Engineer: The target is a TolC family protein from Bordetella pertussis, and the sequence may be one domain of it.
Target: MRSYLNLQNAFAQREVLQRVLSQRAEVVDLTRGRKAAGLDTEVEVKQAESSLAAGRVELTRNETTIAQLRNQVAALAGAGPVRGQALAPVALT
The starting binder is an antibody Fv, each chain numbered sequentially.
Starting VH and VL: VH: EVQLVESGGGLVQPGGSLRLSCAASGFTLSKYLIHWVRQAPGKGLEWVAATKPDVGAITYADSVKGRFTISADTSKNTAYLQMNSLRAEDTAVYYCARDPGRYPRYILYWGQGTLVTVSS VL: DIQMTQSPSSLSASVGDRVTITCRASQSIDFFLAWYQQKPGKAPKLLIYSATSLQSGVPSRFSGSRSGTDFTLTISSLQPEDFATYYCQQYLSGYTFGQGTKVEIK

Modelled complex:
């Protein structure tokens, strides 16, 4: 039960990270377009790119955690009927 | 109710110029990322250019950089693609397209396209 | 630049078949992938965004999945209206389309 709760928390974190990444990827794209139009400098582009790269590392770390927790939950459940069910995000209420 | 209508396509000689228009309705064009995407006859999709007018961002594919200019007229709710120094390989259907807004940059809405033929 | 290699370039299938189409990115693009459907003489239509999210109004027989840099579009039971060309597009850095997959009647 504790491992299943940890898995659901890791899924919730993934959603937060994905929203942050979507914002940071847009900033990179818009900043590159603003630099090409003469409105931003290479400094703004590099800062946006660095921020995106940091967020991508965080997402990769979270996805590794999810994979480890899925394996842990599957091992505790064994090869029975529970293994046939998808281990997917569930909204915590 | 979101609509994008392209116009201005036609036959043009190599080295010539043409201006495409993308009239937007149902939304304020300047608040969105507006794309031009082209498709040569029998070929796949190729992204050409994008602008988000309210933030002044403009990007081009390398294949058109220096020859094409994307712009917008907020008072007419219309985007433009000015195409100069046209080549035979620029022959394509040109689509105007829009993202969903805010953060995502995938394309949600497409116009029906306008054909540009570059031929002697 | 990020390249998208789409396979197969064409396939033939019958109504009711399960169809899978694959895109591979030349580098990591996380979840920044969309799938489009295009019928002859028509503009493309969005099917899937963020690798796995089904666009509103798109039938549930369409699904997307990701494994690393490999992305798959699946049609669980092909319908007559699904004969079309399908494109993936990465939108992490730039906007690169795959070369397309034509799905034809067998």
């Amino acid at each position: 039960m504790r491992s299943y709760l940890n898995l659901q928390n890791a899924f919730a974190q993934r959603e937060v990270l994905q929203r942050v990444l979507s914002q940071r990827a847009e900033v990179v794209d818009l900043t590159r377009g603003r630099k090409a139009a003469g409105l931003d400098t290479e400094v703004e582009v590099k800062q946006a790119e660095s921020s995106l790269a940091a967020g991508r590392v965080e997402l990769t770390r979270n996805e590794t955690t999810i994979a480890q927790l899925r394996n842990q939950v599957a091992a505790l459940a064994g090869a029975g009927p529970v293994r046939g069910q998808a281990l997917a995000p569930v909204a915590l209420t | 109710e979101v609509q994008l209508v392209e116009s201005g396509g036609g036959l043009v000689q190599p080295g010539g110029s043409l201006r495409l228009s993308c009239a937007a309705s149902g939304f304020t064009l300047s608040k969105y990322l507006i794309h031009w995407v082209r498709q040569a006859p029998g070929k796949g999709l190729e992204w050409v250019a994008a602008t988000k007018p309210d933030v002044g961002a403009i990007t081009y594919a390398d294949s058109v950089k220096g020859r094409f200019t994307i712009s917008a007229d907020t008072s007419k709710n219309t985007a433009y693609l000015q195409m100069n120094s046209l080549r035979a390989e620029d022959t394509a259907v040109y689509y105007c397209a829009r993202d969903p807004g805010r953060y995502p940059r995938y394309i949600l809405y497409w116009g029906q396209g306008t054909l540009v033929t570059v031929s002697s | 630049d990020i390249q998208m290699t789409q396979s197969p370039s064409s396939l033939s299938a019958s109504v009711g078949d399960r169809v899978t189409i694959t895109c591979r990115a030349s580098q990591s693009i996380d979840f920044f992938l969309a799938w489009y459907q295009q019928k002859p003489g028509k503009a493309p239509k969005l099917l899937i965004y963020s690798a796995t999210s089904l666009q509103s109004g798109v039938p549930s027989r369409f699904s997307g999945s990701r494994s690393g840099t490999d992305f798959t579009l699946t049609i669980s039971s092909l319908q007559p209206e699904d004969f079309a060309t399908y494109y993936c597009q990465q939108y992490l850095s730039g906007y690169t389309f795959g070369q397309g997959t034509k799905v034809e009647i067998k």
Structures and binding outcomes here are all computed, estimated from predicted interfaces; none has been measured.

Engineer: First candidate: VH arginine 105 to phenylalanine, with VL isoleucine 29 to aspartate. In CDR-H3, Arg105 packs against the target's Ala25, Glu26 and Asp29; in CDR-L1, Ile29 only grazes its Arg56. Does this candidate retain less predicted affinity than the running best?

Analyst: Yes, much less is predicted, so the start remains the running best; only a candidate predicted to do better replaces it. The modelled pose is too uncertain to read new contacts. Losing arginine's positive charge beside two acidic residues may contribute, but the mutations came together.

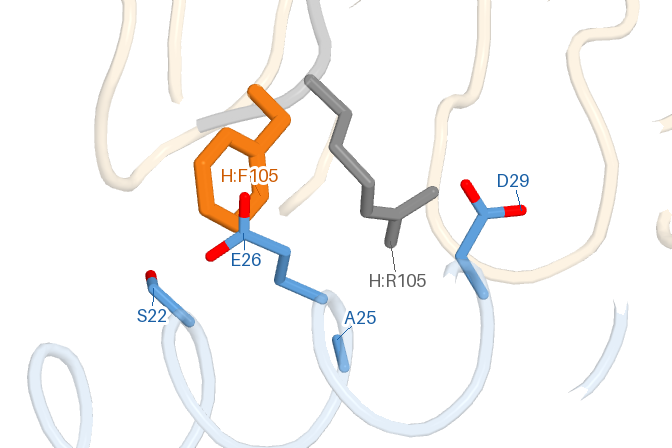
VH arginine 105 (gray) to phenylalanine (orange), laid onto the earlier pose, near the target's Ser22, Ala25, Glu26 and Asp29 (blue). Each close-up shows one of several predicted models, with close polar atoms joined by dashes; the text counts only contacts that most of the models share.

Engineer: Next, VL phenylalanine 31 to tyrosine alone. Phe31, in CDR-L1, packs on the target's Gln18, Leu21 and Leu59. How does this candidate compare with the running best in predicted affinity?

Analyst: It is predicted to fall far short, and the running best stays. No reliable pose shows where Tyr31 goes. One inference is that its added hydroxyl sits poorly among the leucines.

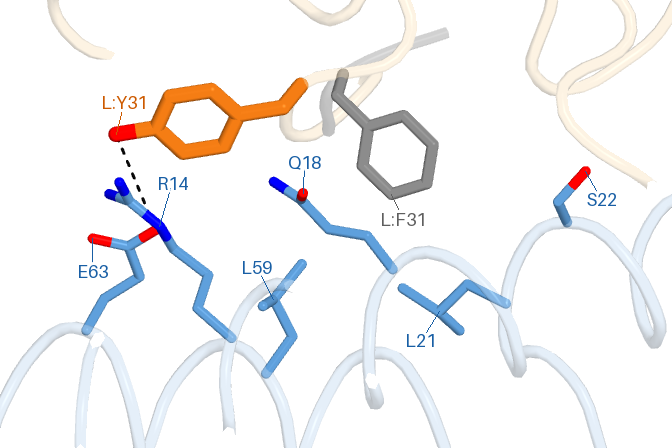
VL phenylalanine 31 to tyrosine, with the target's Arg14, Gln18, Leu21, Ser22, Leu59 and Glu63.

Engineer: Now VH arginine 105 to asparagine, with VL tyrosine 95 to leucine. Arg105 has the contacts already described; Tyr95, in CDR-L3, packs on the target's Asp29 and hydrogen-bonds to it. Is this a worse binder than the running best?

Analyst: Yes, it is predicted to bind worse, though not drastically so, and is dropped. Asn105 keeps only Glu26, and Leu95 has no lasting target contact, although the backbone of VL Gly94 gains a hydrogen bond to Asp29. Both replacements are uncharged and shorter, which probably weakens the hold on this acidic patch.

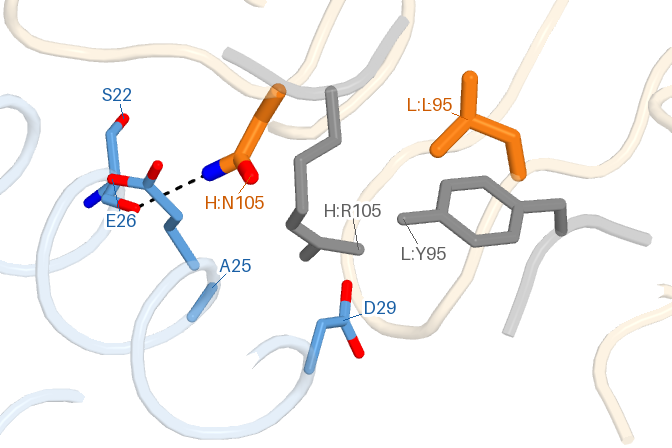
VH arginine 105 to asparagine and VL tyrosine 95 to leucine, with the target's Ser22, Ala25, Glu26 and Asp29.

Engineer: Give a verdict on VH arginine 105 to asparagine with VL aspartate 30 to glycine. Asp30, in CDR-L1, packs on the target's Arg56 and forms a salt bridge with it. Tighter, looser or the same?

Analyst: Much looser, by prediction; the running best is unchanged. The pose is too uncertain to give contacts. Glycine cannot offer Arg56 a negative charge, so a lost salt bridge is a plausible factor, but the pair cannot be separated.

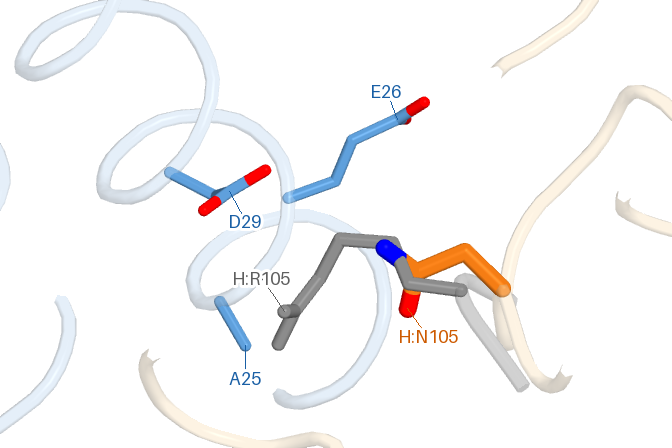
VH arginine 105 to asparagine, laid onto the earlier pose, near the target's Ala25, Glu26 and Asp29.

Engineer: Is VH glycine 56 to serine, with VL isoleucine 29 to glutamate, expected to enhance or reduce affinity? Gly56, in CDR-H2, lightly touches the target's Gly33, Arg34, Ala37 and Leu39; Ile29 grazes Arg56.

Analyst: Expected to reduce it strongly, so neither mutation is kept. Ser56 now just brushes Leu30, and Glu29 still only grazes Arg56. Nearby, VH Val55 loses Leu30 and its backbone hydrogen bond to Arg34, and VH Ala57 loses Leu30. New contacts from VH Tyr103 to Ser22 and VL Leu92 to Arg56 don't compensate. Serine's extra bulk may disturb the loop, though the pairing leaves that open.

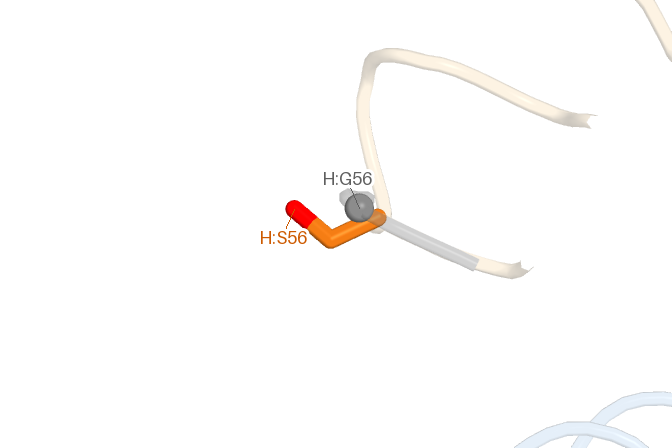
VH glycine 56 to serine, with the old binder laid onto the new pose; no target residue is close enough to be drawn.

Engineer: Next, VL phenylalanine 31 to valine with VL phenylalanine 32 to leucine. Phe31 packs on the target's Gln18, Leu21 and Leu59; its neighbor Phe32 packs on Leu21, Ser22 and Ala25. Does this candidate retain less predicted affinity?

Analyst: Yes, far less, and the running best stands. The prediction settles on no dependable pose. Both replacements are greasy but lack a ring, so lost aromatic surface is a reasonable suspicion for the pair.

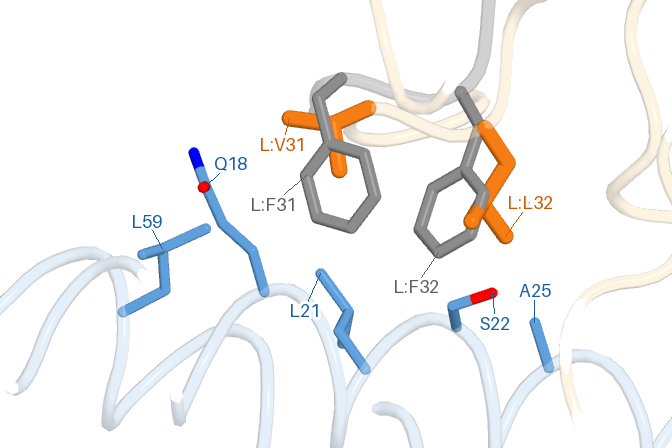
VL phenylalanine 31 to valine and phenylalanine 32 to leucine, with the target's Gln18, Leu21, Ser22, Ala25 and Leu59.

Engineer: How does VH tyrosine 103 to leucine compare with the running best? Tyr103, in CDR-H3, packs on the target's Ser22 and Gln23.

Analyst: It is predicted to fall far short and is not carried forward. Leu103 makes only faint contact with Arg19 and Ser22. Leucine has neither tyrosine's ring nor its hydroxyl, which likely costs it contact on this partly polar surface.

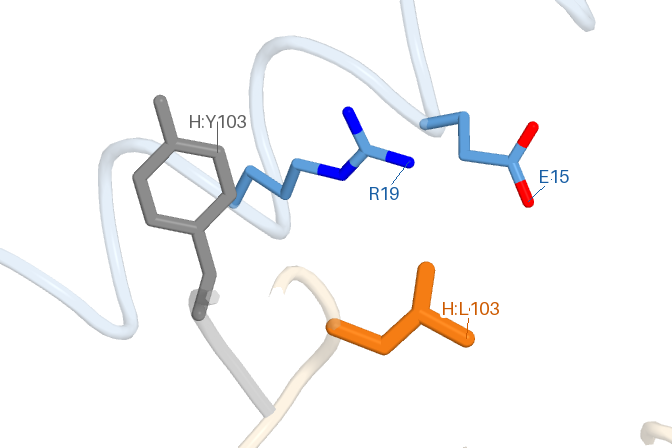
VH tyrosine 103 to leucine, with the old binder laid onto the new pose, near the target's Glu15 and Arg19.

Engineer: Is the binder worse after VH tyrosine 103 to glutamate with VL phenylalanine 31 to valine? The old residues have the contacts we have covered.

Analyst: Yes, much worse by prediction, and the running best holds. Glu103 lies near the target's Glu26, like charge facing like, while Val31 only grazes Gln18. The whole pose shifts: VH Ala57 and Ile58 pick up Asp29, but Val55's hydrogen bond to Arg34 and a VL Ser28 hydrogen bond to Arg56 disappear. Charge repulsion probably matters, but Val31 shares the blame.

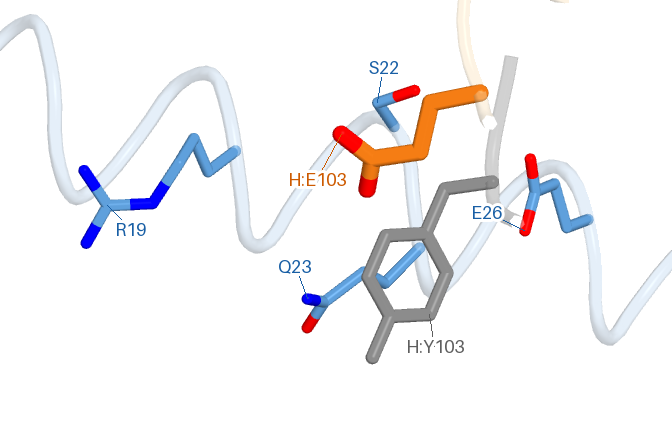
VH tyrosine 103 to glutamate, with the target's Arg19, Ser22, Gln23 and Glu26.

Engineer: Give a verdict on VH tyrosine 103 to arginine with VL leucine 92 to arginine. Leu92, in CDR-L3, lightly touches the target's Ala25, Leu52 and Arg56.

Analyst: Much looser is the prediction, and both are discarded. The pose is unclear. Arg92 would bring positive charge toward Arg56, a possible clash, but the contacts cannot confirm it.

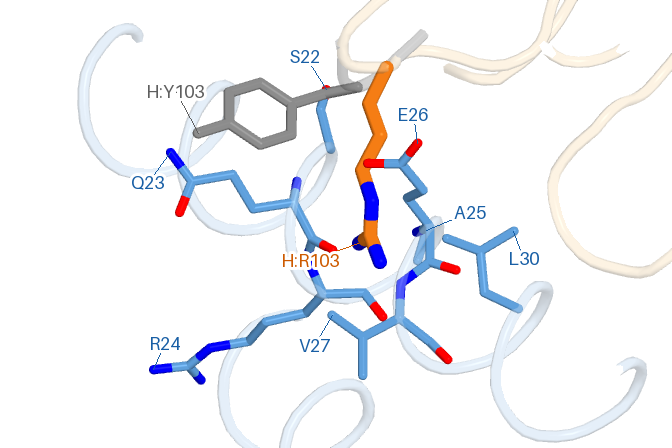
VH tyrosine 103 to arginine, laid onto the earlier pose, near the target's Ser22, Gln23, Arg24, Ala25, Glu26, Val27 and Leu30.

Engineer: Is VL phenylalanine 32 to proline alone expected to enhance or reduce affinity? Phe32 packs on the target's Leu21, Ser22 and Ala25.

Analyst: Expected to reduce it greatly; the running best remains. No trustworthy pose emerges. Proline is smaller, has no aromatic ring and is rigid, any of which could hurt here.

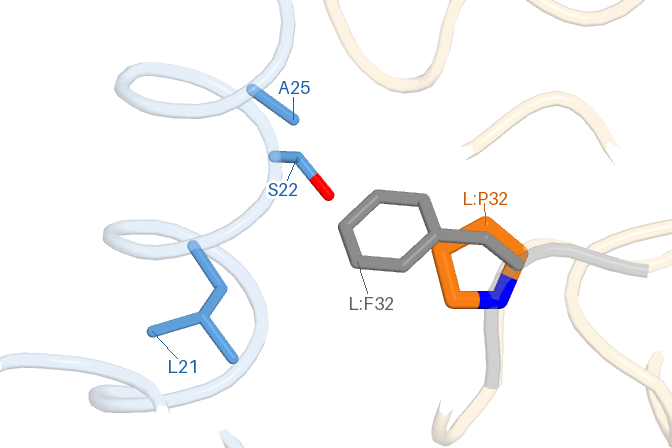
VL phenylalanine 32 to proline, laid onto the earlier pose, near the target's Leu21, Ser22 and Ala25.

Engineer: Does VL phenylalanine 31 to methionine retain less predicted affinity? Phe31 still packs on Gln18, Leu21 and Leu59.

Analyst: Yes, far less, so phenylalanine stays. The pose is again unresolved. Methionine is hydrophobic and fairly large, so greasiness alone seems insufficient; the flat ring may be what counts.

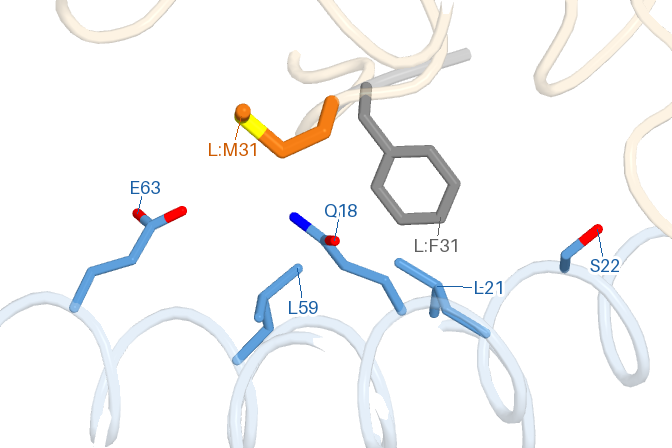
VL phenylalanine 31 to methionine, with the target's Gln18, Leu21, Ser22, Leu59 and Glu63.

Engineer: How does VH leucine 33 to tryptophan compare? Leu33, in CDR-H1, only grazes the target's Asp29.

Analyst: It is predicted to outperform the running best and replaces it. Trp33 packs on Asp29 and Leu30 and hydrogen-bonds to Glu26. VH Lys52 loses its salt bridge with Glu26, and Val55 its packing on Leu30. Tryptophan's large, aromatic side chain, which can also hydrogen-bond, likely outweighs those losses.

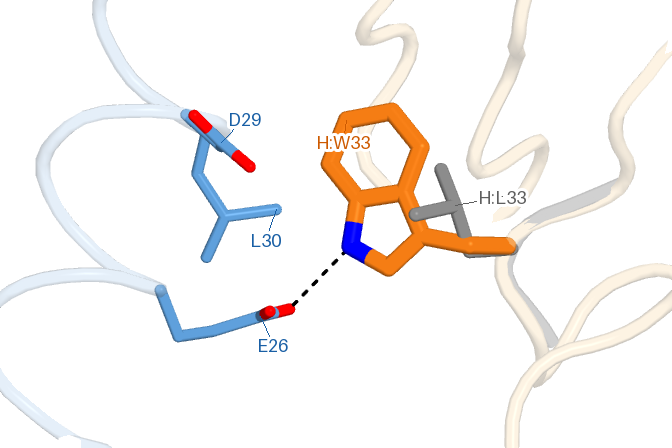
VH leucine 33 to tryptophan, with the target's Glu26, Asp29 and Leu30.

Engineer: On that new background, is the binder worse after VH isoleucine 58 to threonine with VL leucine 92 to phenylalanine? Ile58, in CDR-H2, shares a backbone-to-backbone hydrogen bond with the target's Gly33; Leu92 grazes Leu52 and Arg56.

Analyst: Yes, much worse by prediction, so the Trp33 design stays. Thr58 has no stable target contact. Phe92 does pack on Leu52 and Arg56, but VL Ser28 loses its backbone hydrogen bond to Arg56 and Tyr95 its hydrogen bond to Asp29. The larger ring may displace its neighbors; the share due to Thr58 is unknown.

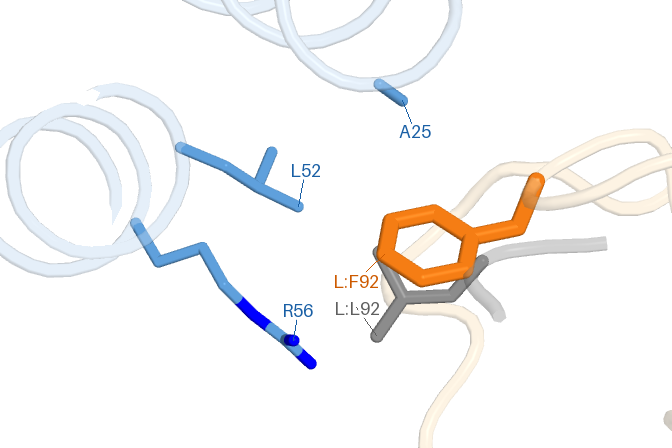
VL leucine 92 to phenylalanine, with the target's Ala25, Leu52 and Arg56.

Engineer: Give a verdict on VH isoleucine 58 to glycine with VH arginine 105 to methionine. Arg105 now also forms a salt bridge with the target's Asp29.

Analyst: Looser, by a plain predicted margin, and not adopted. Gly58 barely meets Gly33, and Met105 packs on Glu26 and Asp29 without a salt bridge. Lys52 regains its salt bridge with Glu26, and Val55 regains Leu30 but loses its hydrogen bond to Arg34. Methionine's missing charge is a likely factor, not an isolated one.

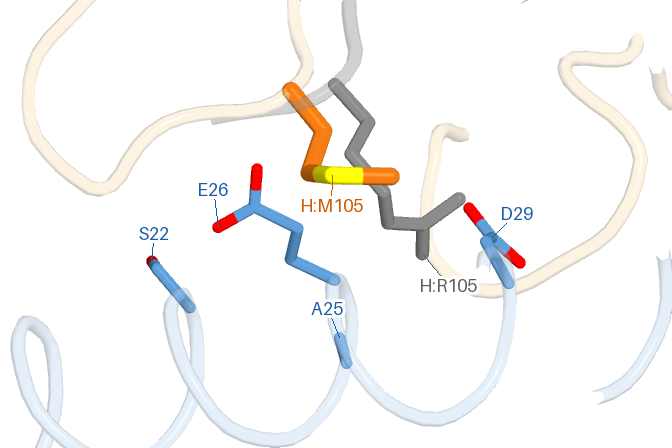
VH arginine 105 to methionine, with the target's Ser22, Ala25, Glu26 and Asp29.

Engineer: Is VL leucine 92 to phenylalanine, now alone, expected to enhance or reduce affinity? Leu92 grazes Leu52 and Arg56.

Analyst: Expected to reduce it strongly, leaving the running best in place. Phe92 gains the same packing on Leu52 and Arg56, and the same Ser28 and Tyr95 hydrogen bonds vanish. So this mutation is damaging by itself in the model, probably because its bulk costs more than its packing earns.

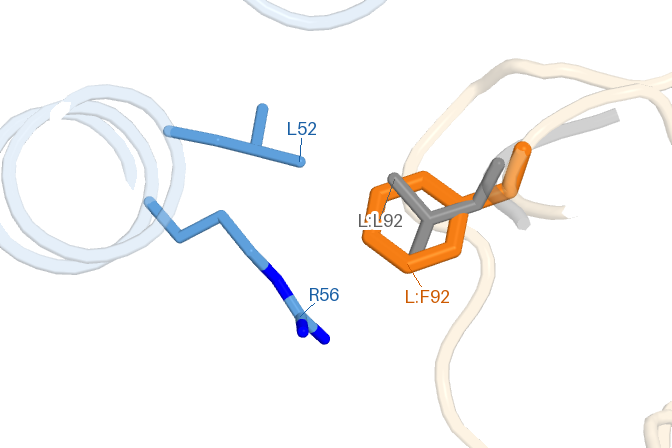
VL leucine 92 to phenylalanine, with the target's Leu52 and Arg56.

Engineer: Does VH lysine 52 to histidine with VH aspartate 99 to arginine retain less predicted affinity? Lys52, in CDR-H2, packs on the target's Leu30; Asp99, in CDR-H3, has no steady target contact.

Analyst: No, it is predicted to hold more, and becomes the running best. His52 still packs on Leu30, while Arg99 forms salt bridges with Glu26 and Asp29. Val55 regains Leu30, Tyr103 reaches Glu26 and VL Leu92 packs on Arg56, against a few lost contacts elsewhere. Swapping negative for positive charge beside two acids is the likeliest help, though His52 came with it.

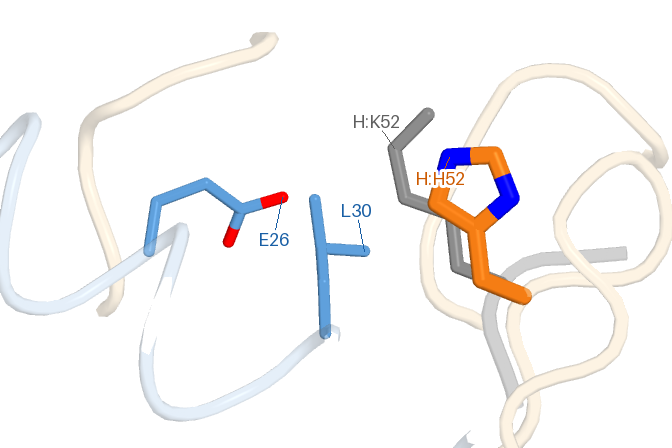
VH lysine 52 to histidine, with the target's Glu26 and Leu30.

Engineer: How does VH valine 55 to arginine compare with this running best? Val55, in CDR-H2, packs on the target's Leu30, and its backbone hydrogen-bonds to Arg34.

Analyst: It is predicted to match closely, so the running best is kept. Arg55 retains both contacts and adds a salt bridge with Glu26, but Arg99 loses its own bridge to that residue and His52 loses Leu30. The two arginines may simply be trading one acidic partner.

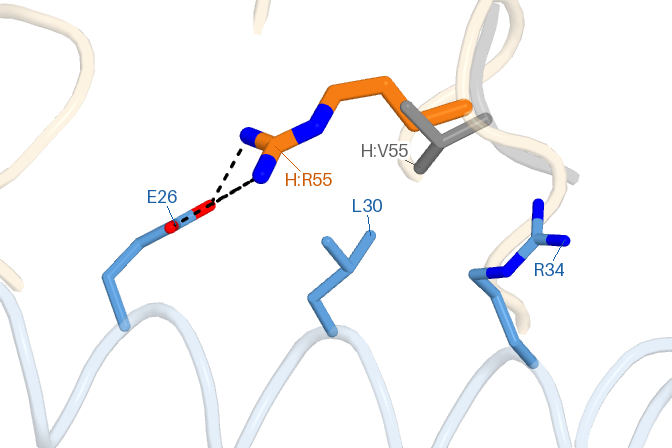
VH valine 55 to arginine, with the target's Glu26, Leu30 and Arg34.

Engineer: Which design is best overall?

Analyst: The one carrying VH Trp33, His52 and Arg99, predicted to bind far better than the start.
Final VH and VL: VH: EVQLVESGGGLVQPGGSLRLSCAASGFTLSKYWIHWVRQAPGKGLEWVAATHPDVGAITYADSVKGRFTISADTSKNTAYLQMNSLRAEDTAVYYCARRPGRYPRYILYWGQGTLVTVSS VL: DIQMTQSPSSLSASVGDRVTITCRASQSIDFFLAWYQQKPGKAPKLLIYSATSLQSGVPSRFSGSRSGTDFTLTISSLQPEDFATYYCQQYLSGYTFGQGTKVEIK

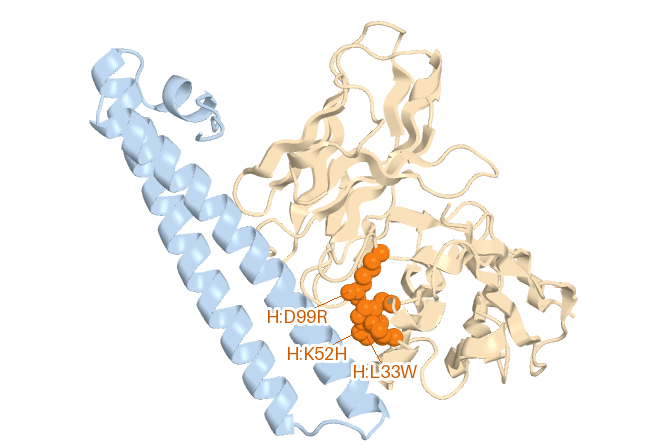
The whole final complex, target pale blue and binder pale orange, with side chains that differ from the start as orange spheres.

Engineer: What does this target want from a binder?

Analyst: The predictions favor aromatic anchors and matched charges. VL Phe31 should stay phenylalanine: tyrosine and methionine each fail alone, and valine fails in company. VL Phe32 also looks essential; proline fails alone, leucine only in a pair. VH Tyr103 should keep its ring and hydroxyl, since leucine fails alone and neither charged replacement, each tested with a partner, rescues it. VH position 33 rewards tryptophan.

Around the target's Glu26 and Asp29, the predictions favor positive charge. Every replacement of VH Arg105 does worse, though always alongside another mutation, and Arg99 arrives with a gain it shares with His52. A further arginine at 55 adds nothing, so more charge is not automatically better. Near the target's Arg56, VL Asp30 is worth keeping, on less certain evidence.

Avoid enlarging VL Leu92 to phenylalanine, and be wary of altering VH Gly56 or Ile58, whose effects were never isolated.